Substitutions in a minibinder against a DUF234 domain-containing protein

The target is a DUF234 domain-containing protein from Thermotoga.

Target sequence: MYVCKHCGSAMNKDVEIDIVGIKGNTLYVGECKWSNKKIDVRVLDRLRSKVPYLLKDLQVDNLSVVYYLFSRSGFDGLKETEEVKLVELKDLFR

Starting binder sequence: MSEREELARAAREIIRRARERGERALYFTIVDPSGDPIRFAVNLSSRERAFRSLFALVAFVLRVMRASGARRARIVPREGPRVEVRLE

Here is the predicted structure of the unmutated complex.
């Protein structure tokens, strides 16, 4: 989880990102939901909306972005792609 | 004990010790001899966030391990809040 310090006016609970990573020219951003509800596109869209603030904080451009969604209870209406990765809790502790 | 279970145990321990030291975050570098390092941070500012960070850390490392073809990932503490994850 990453908290941007330089964007003070944008730094609130809605702007926090659970995991932020970089490899070469690829930015990873992740959102973890620990609930009985399945993750759907709204969670992904909210995560996507945070990326412009993160990019401004990092002062970079031209990064490829990969989204990770970590769900306790699975996914609804989402498919894994090269840019969106889906991970369920049961896949880690079975 | 599987490699996945060993990773999860090590991740729990490193997070627990970091929180005991008052660390608000851990900064990881995944070291893969075949590619660029991956640097990422996880938030430890509360018990709930630390728990979610444990889940995310293990899941992310396993995904990177599989993508690289590595058979295991070993957590190696470094200075202060810095941690290496070595893919082998």
């Amino acid at each position: 989880m990453y908290v941007c310090k330089h964007c003070g006016s944008a730094m609130n609970k809605d702007v926090e990102i659970d995991i932020v990573g970089i490899k070469g020219n690829t930015l990873y951003v992740g959102e973890c939901k620990w609930s009985n509800k399945k993750i759907d596109v709204r969670v992904l869209d909210r995560l996507r909306s945070k990326v412009p603030y993160l990019l401004k904080d990092l002062q970079v451009d031209n990064l490829s972005v990969v989204y990770y969604l970590f769900s306790r209870s699975g996914f609804d209406g989402l498919k894994e792609t090269e840019e969106v990765k889906l991970v369920e809790l049961k896949d880690l502790f079975r | 004990m599987s490699e996945r279970e060993e990773l999860a145990r090590a991740a729990r321990e490193i997070i627990r010790r970091a929180r005991e030291r008052g660390e608000r975050a851990l900064y990881f570098t995944i070291v893969d001899p075949s590619g660029d390092p991956i640097r990422f941070a996880v938030n430890l500012s509360s018990r709930e966030r630390a728990f979610r960070s444990l889940f995310a850390l293990v899941a992310f490392v396993l995904r990177v391990m599989r993508a690289s073809g590595a058979r295991r990932a070993r957590i190696v503490p470094r200075e202060g809040p810095r941690v290496e994850v070595r893919l082998e």

All structures and outcomes described here are computed predictions, unverified by experiment.

1. Modelling F55E suggests poorer binding than the starting design, which is our first reference. In the binder's second helix, F55 lies against target residues C32, W34, F70, S71, E88, L89 and L92, a largely nonpolar patch. With glutamate there, the binder cannot be placed on the target with confidence. Burying a carboxylate costs it favorable interactions with water, which probably compounds the loss of the aromatic ring. F55 stays.

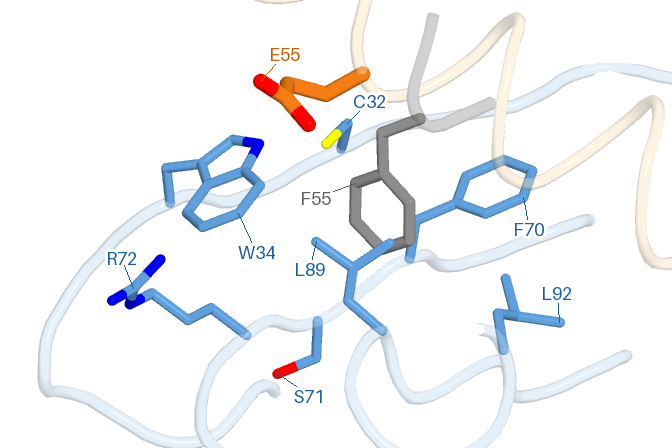
F55E, with the old side chain in gray, the new one in orange, and target residues including C32, W34, F70 and L89 in blue. The close-ups each come from a single predicted structure, whose polar contacts are dashed; the text counts only contacts that most of the models share.

2. When you put V42E into the binder, predicted affinity falls. V42, on the second strand, only grazes the target's M1, yet the glutamate variant has no reliable bound arrangement. So small a contact does not explain the loss. One possibility is that glutamate, which favors strands less than valine does, unsettles the binder's own sheet. The reference is unchanged.

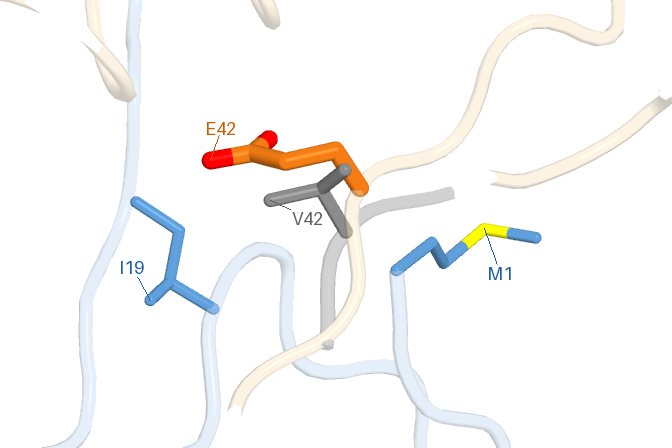
V42E, shown with target residues M1 and I19.

3. With R49K, the binder is expected to bind about as well as the reference. R49, in the second helix, rests against the target's E16 and forms a salt bridge with it. Lysine keeps the positive charge but only brushes target E16 and D18. This suggests that the particular salt bridge adds little, or that a nearby positive charge is enough. R49 is retained.

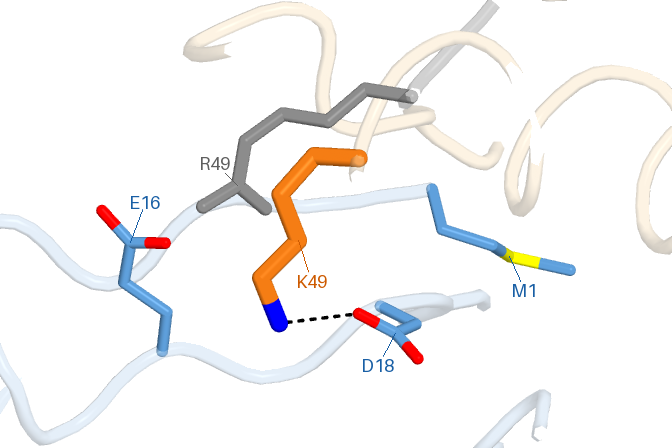
R49K, shown with target residues M1, E16 and D18.

4. Next is E48R, and the verdict is a predicted gain. Neither side chain makes a lasting contact with the target from this second-helix position, and elsewhere binder R4 loses its packing against target F93. The contacts therefore do not account for the improvement. Reversing the charge might suit the acidic target surface around E16 and D18, but that is conjecture. The design carrying E48R becomes the reference.

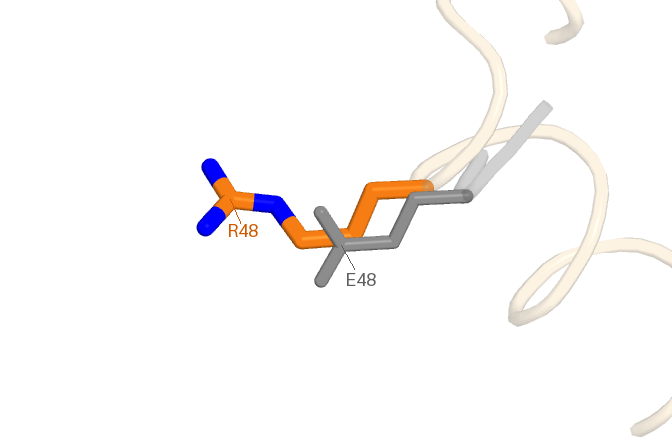
E48R, with no target residue close enough to be drawn.

5. Modelling R63G suggests weaker binding. From the second helix, R63 lies against target Y68, forms a salt bridge with target E80 and hydrogen-bonds to the backbone of target L86. Glycine keeps none of these interactions. It also favors helices poorly, so the loss may reflect both missing contacts and a less stable helix. We keep R63.

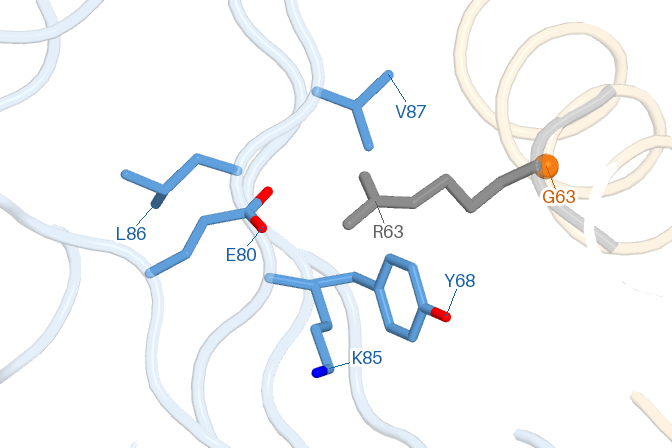
R63G, shown with target residues including Y68, E80 and L86.

6. When you put R4W/A59L into the binder, predicted affinity rises. In the reference, R4 of the first helix touches target L92 and hydrogen-bonds to the backbone of target D91. Tryptophan instead covers the target's L92 and F93 and bonds to the L92 backbone. On the second helix, A59 reaches only target F70, whereas leucine also reaches target V87 and L92. Both substitutions plausibly bury more nonpolar surface, but because they arrive together, we cannot divide the credit. The reference now carries R4W/E48R/A59L.

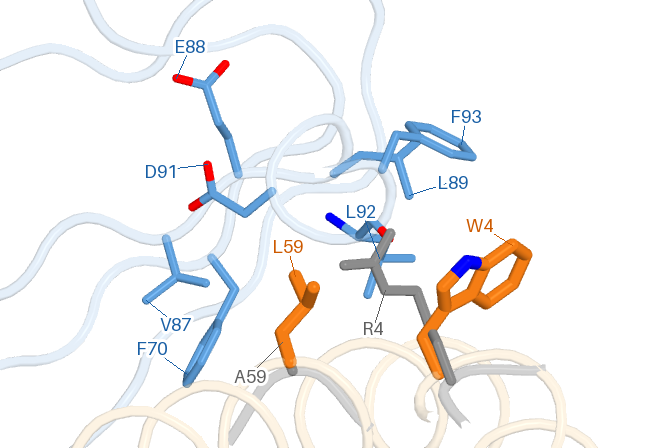
R4W/A59L, shown with target residues including F70, V87, L92 and F93.

7. With A25V/D36E, the binder is expected to bind less well. Position 25, on the first strand, has no persistent target contact as either residue, and loop position 36 touches target K23 both before and after. The differences lie elsewhere. Binder F40 gains packing against target V20 and G21, and binder S53 bonds to the backbone of target D18. However, binder W4 loses its hydrogen bond to target L92, and binder R52 loses both a salt bridge to target E31 and a bond to the backbone of target C32. This may be a poor exchange, though we cannot trace it to either substitution. Neither is kept.

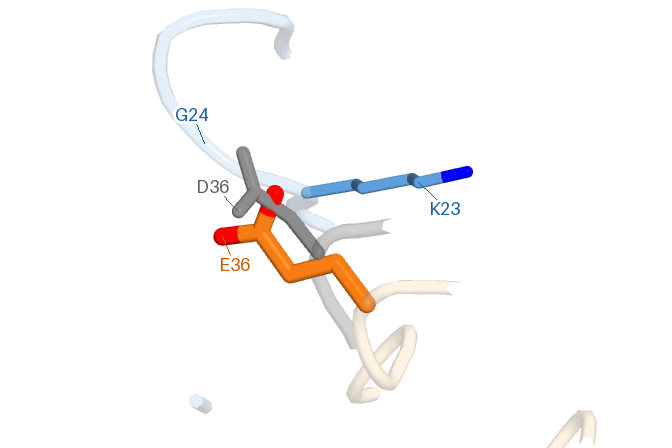
D36E, shown with target residues K23 and G24.

8. For F60Q, the verdict is a large predicted loss. F60 projects from the second helix into a cluster formed by the target's I19, Y28, Y68 and F70. With glutamine, no dependable complex emerges, so there are no new contacts to interpret. A polar amide probably replaces the ring poorly among these aliphatic and aromatic neighbors. The reference stands.

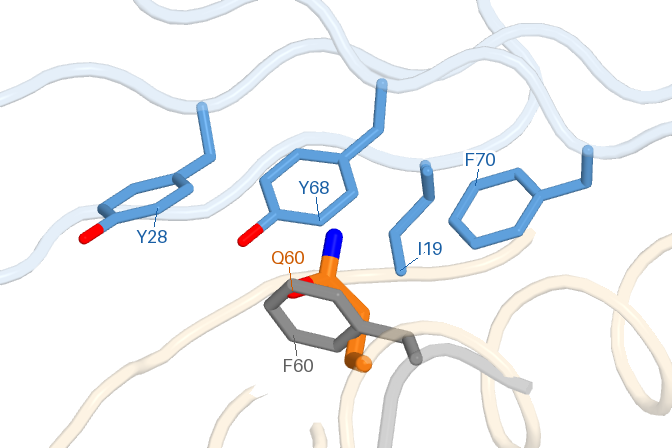
F60Q laid onto the earlier design's pose, with target residues I19, Y28, Y68 and F70.

9. Modelling L62M suggests better binding. Both leucine and methionine lie against target L92 from this second-helix position, but two neighbors gain contacts: binder V58 now packs against that same leucine, and binder R66 hydrogen-bonds to its backbone. Methionine is unbranched and flexible, which may let the helix settle more closely against the end of the target chain. Notice that a substitution can matter while keeping the same partner. L62M joins the reference.

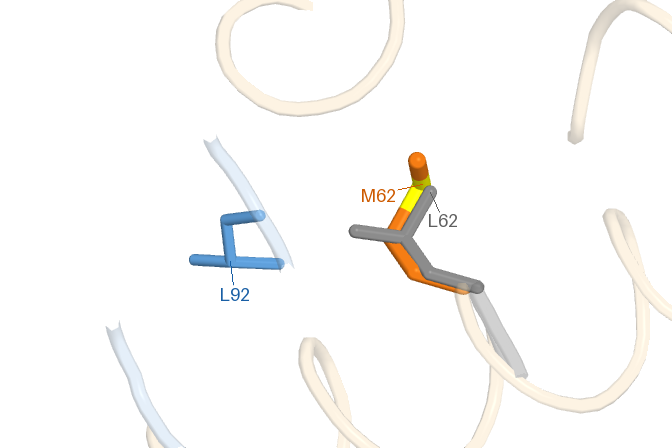
L62M, shown with target residue L92.

10. When you put F51D/F60Q into the binder, predicted affinity falls sharply. Both rings belong to the second helix, where F51 meets target W34 and F60 meets target I19, Y68 and F70. With polar replacements, the binder's position on the target is uncertain. F60Q alone gives a large loss in design 8, so it may be sufficient here, and we learn little about F51D. Both are discarded.

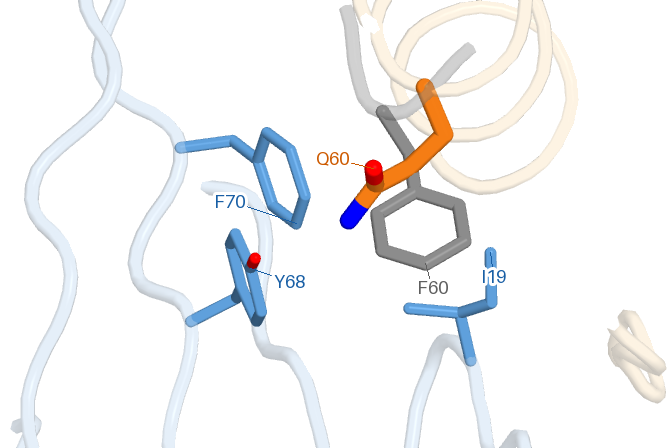
F60Q, shown with target residues I19, Y68 and F70.

11. With P37E/F51D, the binder is expected to bind more weakly. P37, in a loop, only skims target I22 and K23, and glutamate skims K23 alone. Aspartate at binder position 51 gives up the ring's contact with target W34, while binder R66 loses a hydrogen bond to the backbone of target R94. Lost aromatic packing is a reasonable explanation, but removing proline could also loosen the loop, and this design cannot separate the two. We keep the reference.

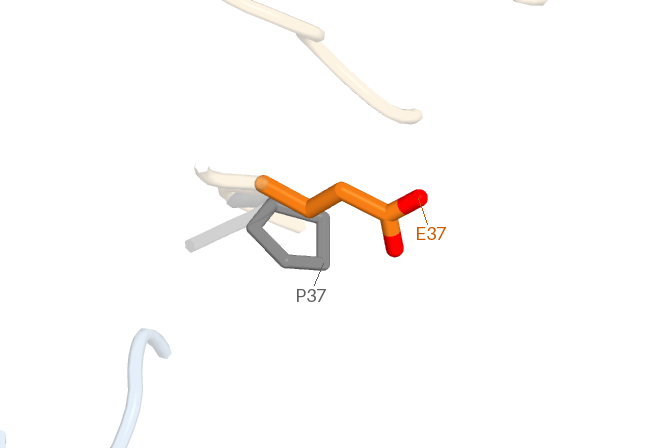
P37E, with no target residue near enough to be shown.

12. For F55Y/L59A, the verdict is a large predicted loss. Binder F55 contacts target C32, W34, F70, S71, R72 and L89, of which tyrosine keeps only C32 and W34. Shrinking binder L59 to alanine preserves contact with target F70 but gives up V87, E88 and L92. Binder V58 also leaves target L92, and binder R66 loses its bonds to the target backbone at L92 and R94. The added hydroxyl may fit poorly while alanine leaves a gap, although their separate costs are unknown. Neither is carried forward.

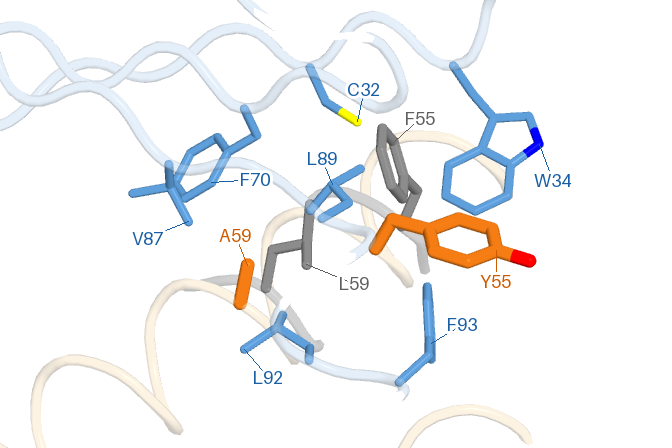
F55Y/L59A, shown with target residues including C32, W34, F70, V87 and L92.

13. Modelling F60Q alone, now in the reference containing M62, suggests far poorer binding. The ring that meets target I19, Y68 and F70 is removed, and again no trustworthy placement is found. The added contacts around target L92 apparently cannot make up for it. F60 stays.

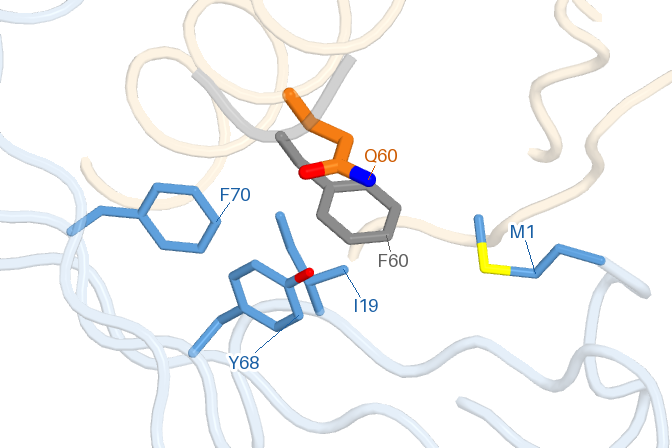
F60Q, shown with target residues M1, I19, Y68 and F70.

14. When you put R52T/F60I into the binder, predicted affinity drops steeply. From the second helix, R52 forms salt bridges with target D18 and E31, and both touches target C32 and bonds to its backbone. Short, neutral threonine keeps only the packing. Isoleucine at binder position 60 retains target I19 and F70 but misses Y68. Binder L59 also loses target E88, and binder R63 loses its bond to target L86. New contacts from binder R24, Y27 and N43 to target G8, V3 and C7, respectively, do not appear to compensate. Lost charge pairing, lost aromatic reach or both could be responsible. The reference is unchanged.

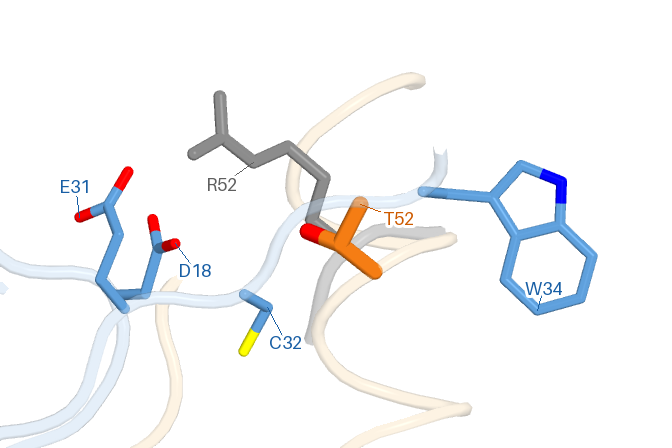
R52T, shown with target residues D18, E31, C32 and W34.

15. With F55E in the current reference, the binder is expected to bind far worse. Unlike design 1, this variant gives a complex we can inspect. Of the ring's target partners, glutamate retains only W34. Along the helix, binder V58, L59 and R66 lose contacts with target L92, E88 and R94, respectively. Together with the tyrosine design, this suggests that the patch prefers a wholly nonpolar ring, whose fit helps seat the rest of the helix. F55 is retained.

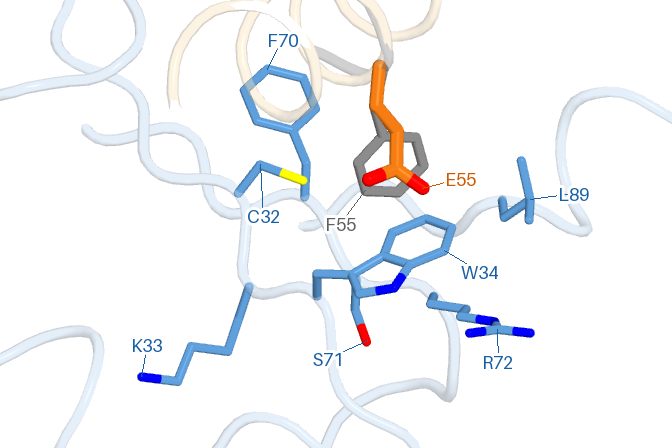
F55E, shown with target residues including C32, W34, F70, R72 and L89.

16. For A67N, the predicted verdict is neutral, with binding about the same. Neither residue keeps in contact with the target from this second-helix position. Neighboring binder R66 loses its hydrogen bond to the backbone of target R94, which suggests that this bond alone is worth little. The substitution is not adopted.

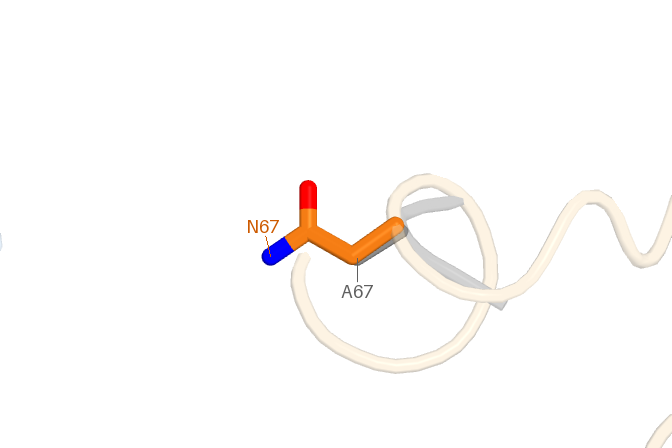
A67N, with no target residue close enough to appear.

The best overall is design 9, which carries R4W/E48R/A59L/L62M. It has a confidently modelled interface and is predicted to bind far better than the starting design.

Final binder sequence: MSEWEELARAAREIIRRARERGERALYFTIVDPSGDPIRFAVNLSSRRRAFRSLFALVLFVMRVMRASGARRARIVPREGPRVEVRLE

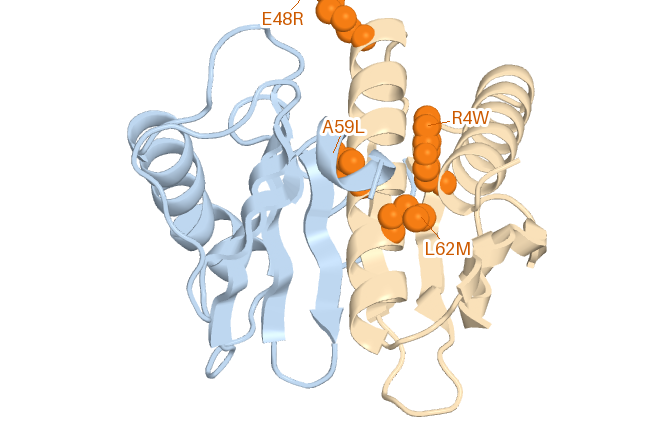
The whole final complex, with the target in pale blue, the binder in pale orange and the side chains that differ from the start as orange spheres.

For this target, the predictions favor a binder that presents a nonpolar helical face beside a pairing strand. On the strand, binder R39 and A41 make backbone hydrogen bonds with target I22 and V20. On the helix, phenylalanine is favored at position 55, against target C32, W34, F70 and L89, and at position 60, against target I19, Y68 and F70. Methionine is favored at binder position 62, beside target L92. Binder W4 and L59, supported as a pair, extend the packing over target V87, L92 and F93, and binder F51 probably helps by covering target W34.

Around this core, the predictions favor long, positive side chains: binder R63 toward target E80 and, less certainly, binder R52 toward target D18 and E31. Arginine is also preferred to glutamate at binder position 48, despite having no steady partner, while position 49 accepts lysine and position 67 accepts asparagine. The substitutions to avoid are those that put polar or charged groups at binder positions 55 or 60, remove the side chain at 63, or place glutamate at strand position 42.